Side-chain changes in a minibinder against Immunity protein 35

The starting design is a 93-residue minibinder that lays a strand alongside a strand of its target and rests a helix on the neighbouring surface. The target is Immunity protein 35 of a polymorphic toxin system from Rhizobiaceae, or possibly one domain of it. Nothing here was measured: structures and outcomes alike are computed predictions.

Target sequence: MDLIAEKLIGKELREIQHKAKYDTMIIFEDGSITAWTDVKVSISFGDDPVIVRDVVWSGEWFTILFNEGEIRVSRIPTSTNPECFIYGSIGQPTLMIVDRGEE

Starting design: GEEEGEEVSEEEVRRLAREARRVEGRPLRFTYVDRRREPITIEIADPERLTLIFHYPDGRTERIPFSELDESTREKSILRVLAEFLREILRRR

Predicted complex (target, then binder):
């Protein structure tokens, strides 16, 4: 299991902030992902919590699978930013995990 | 297609680092990891010059002002990583 999977599986999705076309923040109960690439959201919020069940890596997408729905983050960097996204957790010490789409 | 994502300048990171130093009593330090590379610990030692201390897994350390980082490292946008860390520090306040 990779480090981002270890941090995300079982966590509740709290909010998605679309600040700009290539600036999306995905907020979980104890951490967040900031994405600087395309993000596709396929979430249907209801009465039940939206909980991460798994993550899937491909060459072009990082996909977060929830109990209902998914979020996909493109792993194709934009021309101005070599990072695709970064995970950060609230904790001690602070951990920052970056993806540059090289896989 | 370059449509957005605000570019992060060195001056903006310096501003964030100064503010974070004022509110954070502990060292401005985080563990940075690229999925395929071994983790390193990065500390901002001096906000004015944006002097960074890198702590490597083998125990070595390097103390480098940002202006002395090689061009490739600066082009890989370490500034965005630093900004995200500093914004997280400030968000806790």
């Amino acid at each position: 299991m990779d480090l981002i999977a270890e941090k995300l599986i079982g966590k509740e999705l709290r909010e998605i902030q679309h600040k700009a076309k290539y600036d999306t923040m995905i907020i979980f109960e104890d951490g967040s992902i900031t994405a600087w690439t395309d993000v596709k959201v396929s979430i249907s919020f209801g009465d039940d919590p939206v909980i991460v069940r798994d993550v899937v890596w491909s060459g072009e997408w990082f996909t977060i699978l929830f109990n209902e729905g998914e979020i996909r983050v493109s792993r194709i960097p934009t021309s101005t930013n070599p990072e695709c996204f970064i995970y950060g957790s609230i904790g001690q010490p602070t951990l920052m995990i970056v993806d540059r789409g090289e896989e | 297609g370059e449509e957005e994502g605000e570019e992060v300048s060195e001056e903006e990171v310096r501003r964030l680092a100064r503010e974070a130093r004022r509110v954070e009593g502990r060292p401005l330090r985080f563990t940075y990891v690229d999925r395929r590379r071994e983790p390193i610990t990065i500390e901002i030692a001096d906000p004015e010059r944006l002097t960074l201390i890198f702590h490597y897994p083998d125990g070595r350390t390097e103390r480098i002002p940002f202006s002395e980082l090689d061009e490739s490292t600066r082009e890989k946008s370490i500034l965005r990583v630093l900004a995200e860390f500093l914004r997280e520090i400030l968000r806790r306040r």

Binder Thr31 and Val33 pair through backbone hydrogen bonds with target Thr94, Met96 and Val98. The following binder loop, Asp34 to Arg37, lies near target Arg100 and Glu103, while the helix presents binder Arg80, Val81, Glu84 and Phe85. Each mutant is compared with its parent, the best design so far.

Problem. Binder Asp34 touches target Val98 and forms a salt bridge with target Arg100. Does D34T strengthen or weaken the predicted complex?

Solution. It does neither, so the parent stays. Threonine gives up the bridge and only grazes Val98. New contacts from binder Glu88 to target Ile90 and Gly91 may compensate.

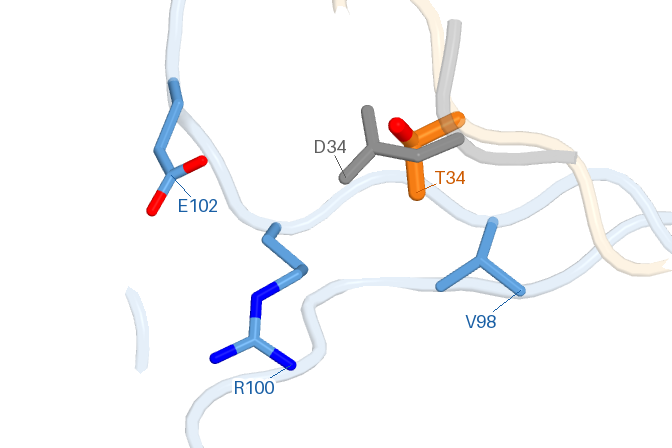
D34T, with the old side chain gray, the new one orange, and target Val98, Arg100 and Glu102 blue. These views use one predicted model apiece and draw its polar contacts as dashes; the text follows the consensus of the predictions, so the two can differ.

Problem. In the binder helix, Glu75 has no lasting target contact and Phe85 rests against target Thr94. Which direction does predicted affinity move with E75W and F85L?

Solution. Downward. The mutant cannot be placed reliably on the target. Leucine may cover less surface than the ring, but either change could be responsible.

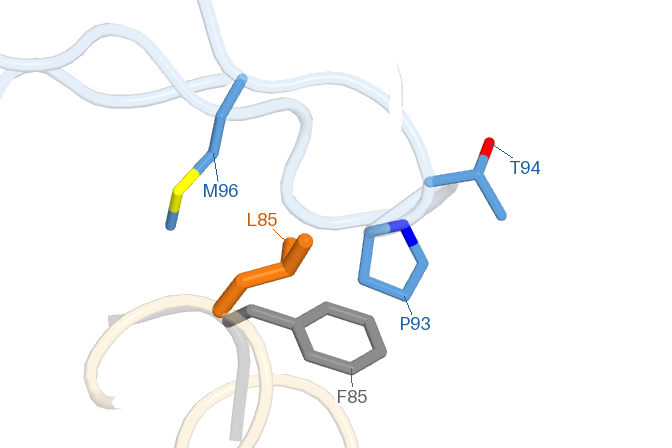
F85L beside target Pro93, Thr94 and Met96.

Problem. In the same helix, Val81 touches target Ile86, while Glu84 lies against target Thr34 and Trp36, hydrogen-bonding to the former. Is the design predicted to bind worse than its parent after V81M and E84A?

Solution. No, it is predicted to bind far better, and becomes the parent. Met81 keeps the Ile86 contact, and Ala84 brushes target Thr34, Ile86 and Met96. Binder Phe85 now reaches target Met96, and binder Arg80 bonds to the backbone of target Thr80. Removing a charge from this largely nonpolar patch may let the helix settle, though neither change is tested alone.

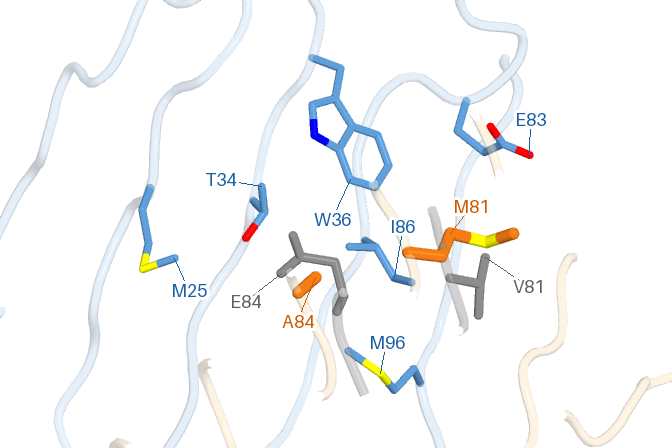
V81M and E84A among target Thr34, Trp36, Ile86 and Met96.

Problem. Binder Asp34 still touches target Val98 and pairs with target Arg100. Does D34S strengthen or weaken the modelled complex?

Solution. It weakens it. Serine keeps the Val98 contact but loses the salt bridge, and the bridge from binder Arg36 to target Glu103 also goes. Together these losses may loosen the loop.

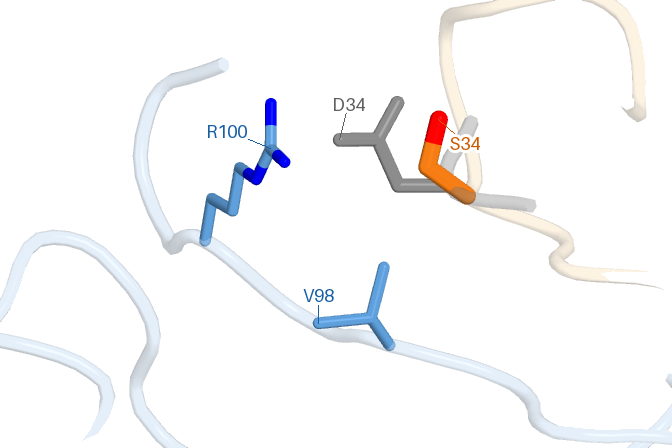
D34S beside target Val98 and Arg100.

Problem. Binder Ile89, near the helix's end, leans on target Pro93. Which way does computed affinity move with I89W?

Solution. Steeply downward. Tryptophan still meets Pro93, but binder Val33 loses target Ile97, and binder Asp34 loses target Val98 and Arg100. The bulky ring may lever the far end of the interface away.

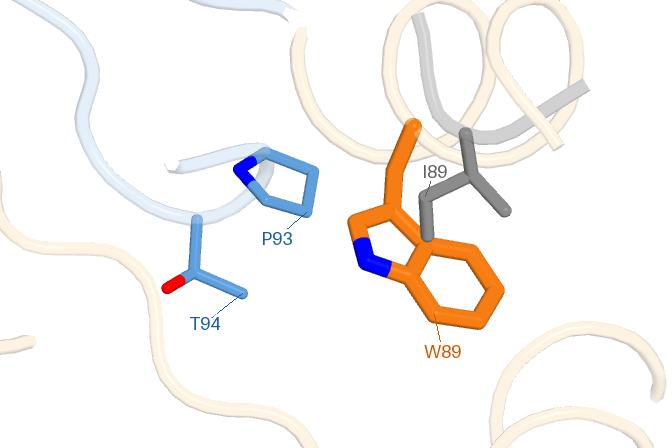
I89W beside target Pro93 and Thr94.

Problem. Binder Arg36 touches target Arg100, bonds to the backbone of target Gly101 and forms a salt bridge with target Glu103. Binder Phe85 covers target Pro93 and Met96. Is predicted binding worse after R36M and F85V?

Solution. Yes, far worse, with no dependable bound arrangement. Methionine lacks arginine's charge and valine lacks the ring's reach, so either could contribute.

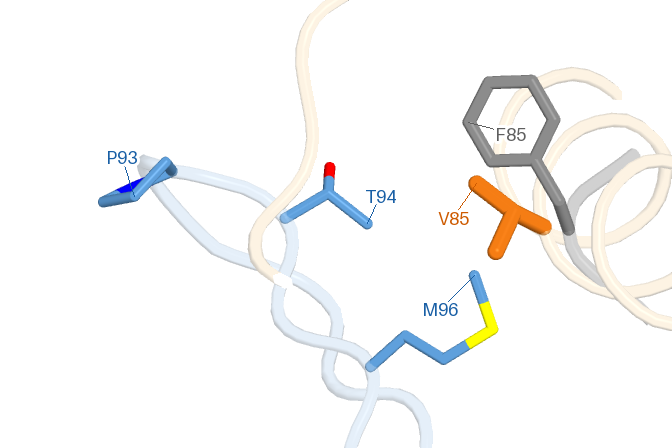
F85V beside target Pro93, Thr94 and Met96.

Problem. Binder Glu88, in the helix, hydrogen-bonds to target Ser32, touches target Ile90 and Pro93, and shares a backbone bond with target Gly91. Binder Arg36 pairs with target Glu103. Do R36W and E88Y strengthen or weaken the predicted complex?

Solution. They weaken it greatly, leaving the binder's position uncertain. Large rings may fit poorly at one or both sites.

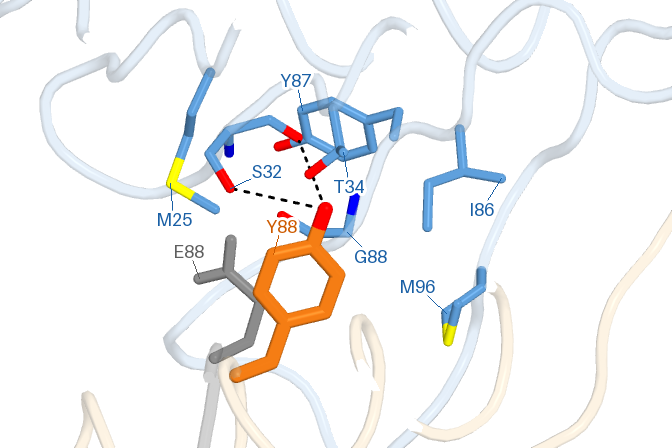
E88Y near target Ser32, Ile86, Gly88 and Met96.

Problem. Binder Val33 pairs with the backbone of target Met96 and Val98 and touches target Ile97; binder Asp34 bridges to target Arg100. Which direction does predicted affinity move with V33W and D34W?

Solution. Far downward, and no trustworthy complex emerges. Adjacent tryptophans may crowd the strand pairing.

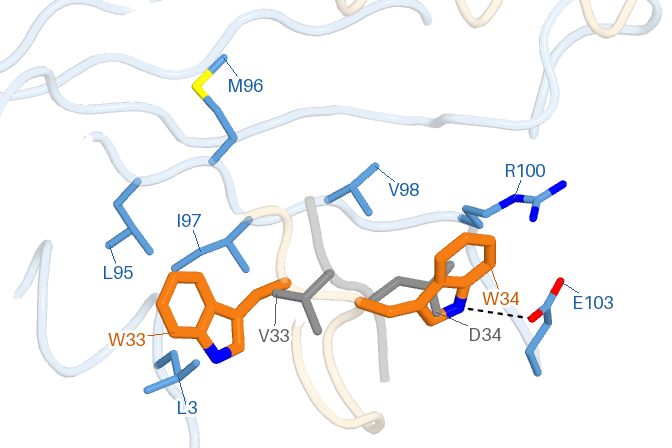
V33W and D34W near target Leu3, Ile97, Val98 and Arg100.

Problem. Binder Glu88 bonds to target Ser32 and lies against target Ile90 and Pro93. Is the design expected to bind worse after E88M?

Solution. No, it is expected to bind better, and becomes the parent. Methionine retains the backbone bond to target Gly91 and nestles against target Ser32, Gly88, Pro93 and Met96. Binder Arg91 gains a salt bridge to target Glu15, while binder Arg36 loses its bridge to target Glu103. A flexible, nonpolar chain probably suits this site better than a charged one.

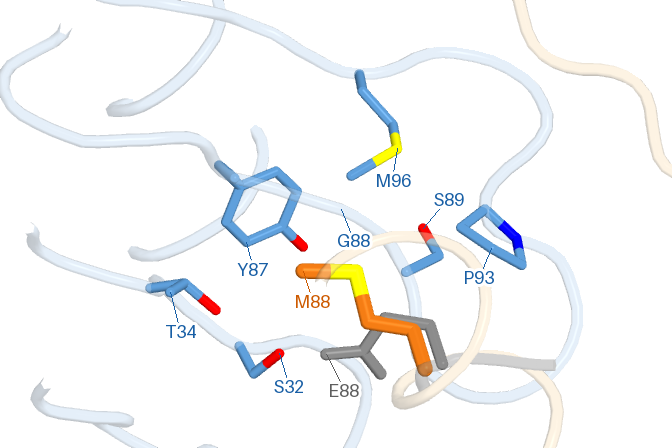
E88M among target Ser32, Gly88, Pro93 and Met96.

Problem. In this parent, binder Asp34 retains its salt bridge to target Arg100. Does D34S strengthen or weaken the modelled complex here?

Solution. It does neither, and the parent stays. Serine only skims target Val98. The change may cost less than before because this parent has no bridge from binder Arg36 to target Glu103 left to lose.

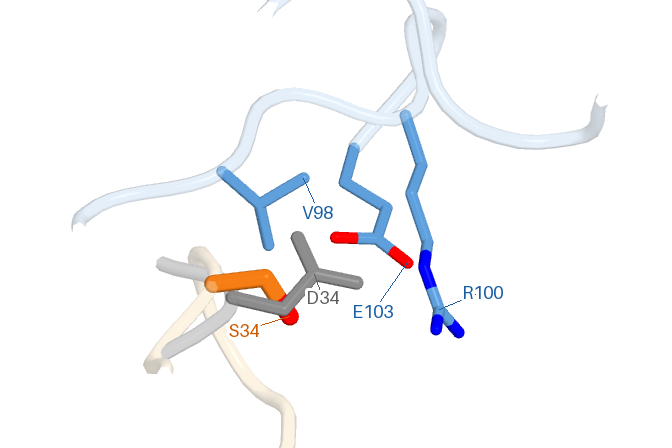
D34S beside target Val98, Arg100 and Glu103.

Problem. Binder Thr31 pairs with the target strand and touches target Leu95, while binder Ser77, in the helix, hydrogen-bonds to target Glu83. Where does predicted affinity move with T31F and S77N?

Solution. Sharply downward, with no settled placement. Phenylalanine might crowd the strand, or asparagine might spoil the hydrogen bond; this mutant cannot distinguish them.

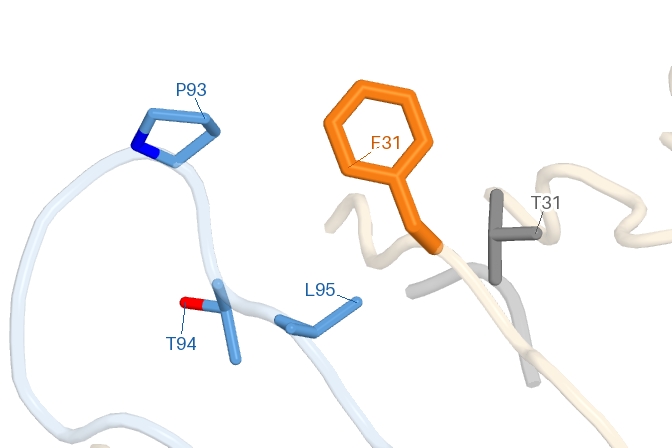
T31F beside target Pro93, Thr94 and Leu95.

Problem. Binder Arg29, on the strand, grazes target Thr94, and binder Ile89 rests on target Pro93. Is predicted binding worse after R29N and I89W?

Solution. Yes, much worse. Asn29 still grazes Thr94, but Trp89 moves to target Ile90 and the binder shifts. Binder Phe85 and Met88 leave Pro93, and Met88 loses its backbone bond to target Gly91. Given its earlier effect alone, tryptophan is the likelier cause.

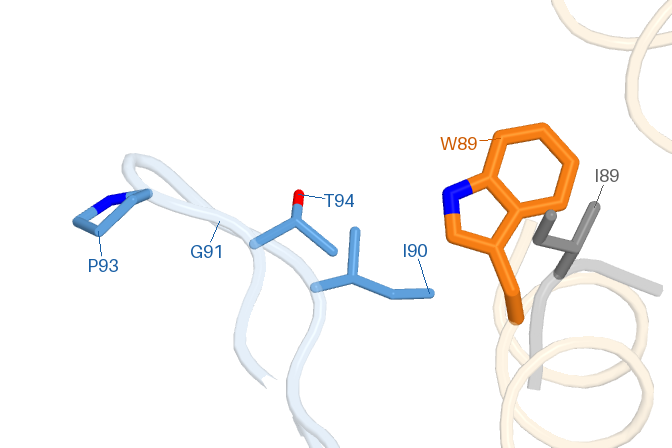
I89W near target Ile90, Gly91 and Pro93.

Problem. Binder Asp34, just past the strand, bridges to target Arg100. Does D34P strengthen or weaken the computed complex?

Solution. It weakens it severely. Proline hardly reaches target Val98, and binder Met81 loses target Ile86, although binder Arg35 gains a salt bridge to target Asp99. Since this parent tolerates serine, proline's constrained backbone is a likelier cause than the missing charge.

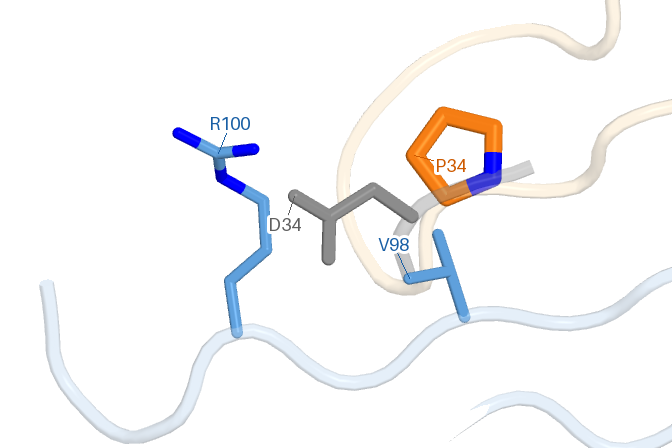
D34P beside target Val98 and Arg100.

Problem. Binder Thr31 touches target Leu95, and binder Met88 sits among target Ser32, Gly88, Pro93 and Met96. Which direction does predicted affinity move with T31D and M88E?

Solution. Far downward. Asp31 keeps the strand pairing but trades Leu95 for Pro93. Glu88 bonds to Ser32 and touches target Ile90, while the helix loses contact with target Ile86 and Pro93. Undoing the favorable E88M probably explains part of the drop; the share of T31D is unknown.

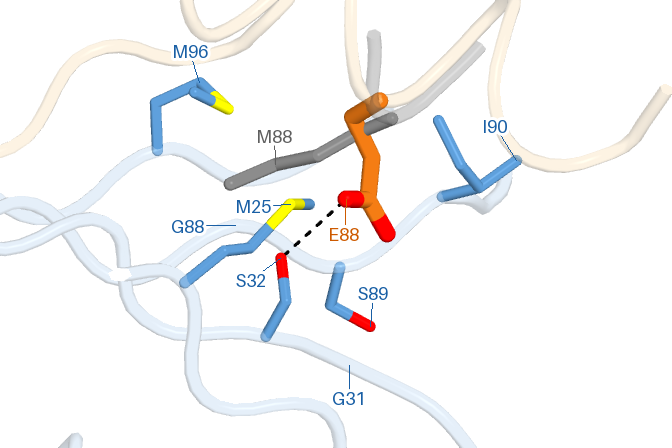
M88E near target Ser32, Gly88, Ile90 and Met96.

Problem. Binder Glu3, in a loop, makes no regular target contact, and binder Asp34 pairs with target Arg100. Is the design expected to bind worse after E3V and D34Y?

Solution. Yes, it is expected to bind worse. Val3 also lacks a regular contact, which points to Tyr34. Its ring lies against target Val98 and Arg100 and may be too bulky for the loop, though the contacts give no clear explanation.

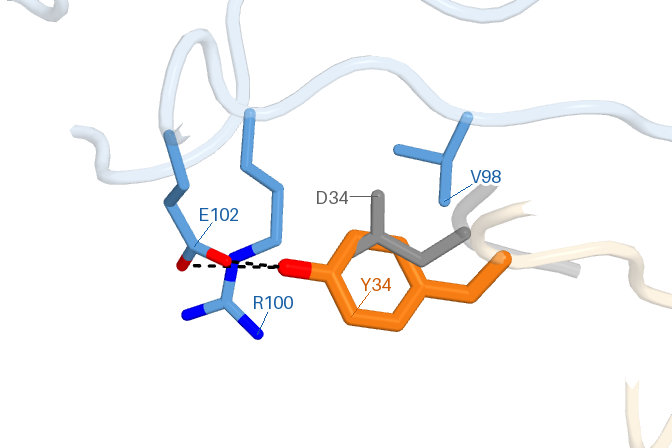
D34Y beside target Val98, Arg100 and Glu102.

Problem. Binder Lys76, in the helix, has no persistent target contact. Does K76R strengthen or weaken the predicted complex?

Solution. It does neither, so the parent stays. Arginine keeps the charge and just brushes target Thr80, probably too lightly to matter.

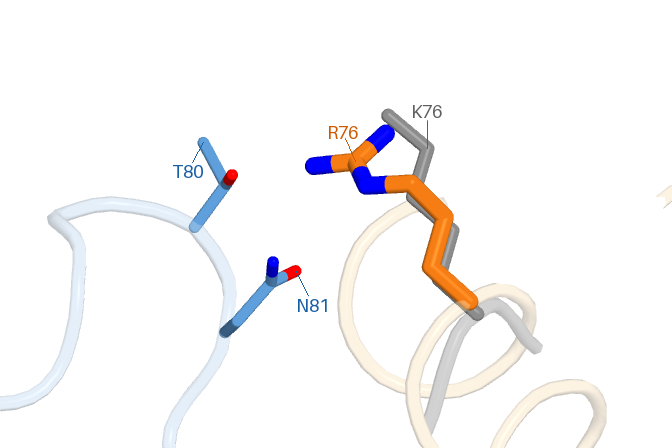
K76R near target Thr80 and Asn81.

Problem. Binder Asp34 bridges to target Arg100, and binder Met81 touches target Ile86. Which way does predicted affinity move with D34S and M81I?

Solution. Upward, and both changes are kept. Ser34 contacts target Val98, and Ile81 rests against target Glu83. Binder Tyr32 gains hydrogen bonds to target Glu83 and Arg100, and binder Arg36 reaches target Glu102, though binder Val33 loses target Ile97. D34S alone is neutral in this parent, so M81I probably drives the gain, alone or with serine, perhaps by making room for Tyr32.

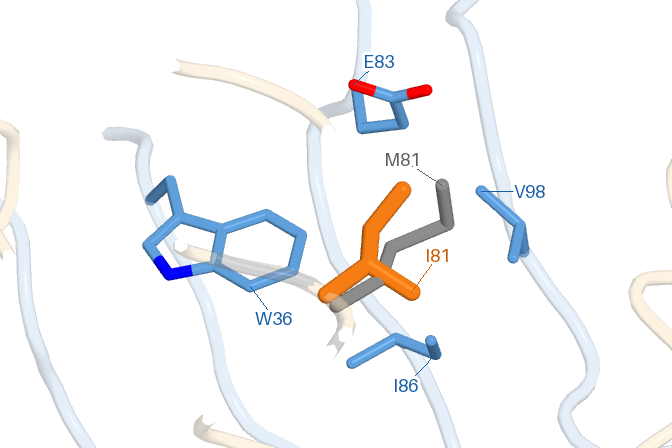
M81I among target Trp36, Glu83, Ile86 and Val98.

That mutant is the best of the series. It carries D34S, V81I, E84A and E88M relative to the starting design, and is predicted to bind far better than it does.

Final design: GEEEGEEVSEEEVRRLAREARRVEGRPLRFTYVSRRREPITIEIADPERLTLIFHYPDGRTERIPFSELDESTREKSILRILAAFLRMILRRR

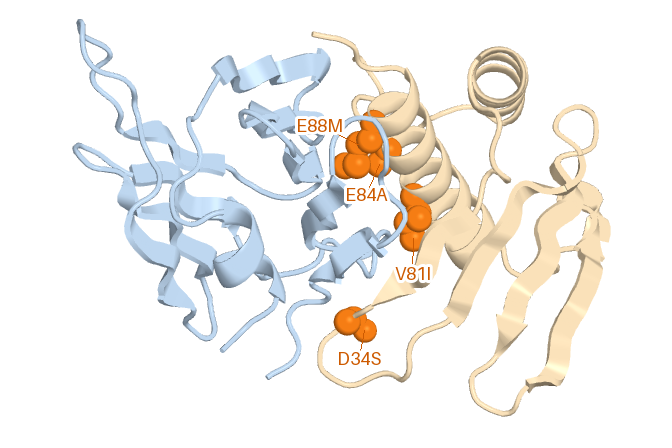
The final complex, with the target pale blue, the binder pale orange and the changed side chains as orange spheres.

The predictions favor a binder whose Thr31 and Val33 pair with the backbone of target Thr94, Met96 and Val98, with binder Tyr32 reaching target Glu83 and Arg100. They also favor a nonpolar face on the binder helix: isoleucine at 81, a small alanine at 84, and Phe85, a flexible Met88 and Ile89 gathered around target Pro93. Binder Ser77, Arg80 and Arg91 add polar contacts around that face. Binder position 34 accepts a small polar residue, with the value of its charge depending on the rest of the design.

The predictions disfavor proline at binder position 34, probably aromatic rings there too, glutamate at 88 and tryptophan at 89. Shrinking binder Phe85, replacing Thr31 or Arg36, and putting large rings at 33 or 88 also look risky, although that evidence comes only from paired changes.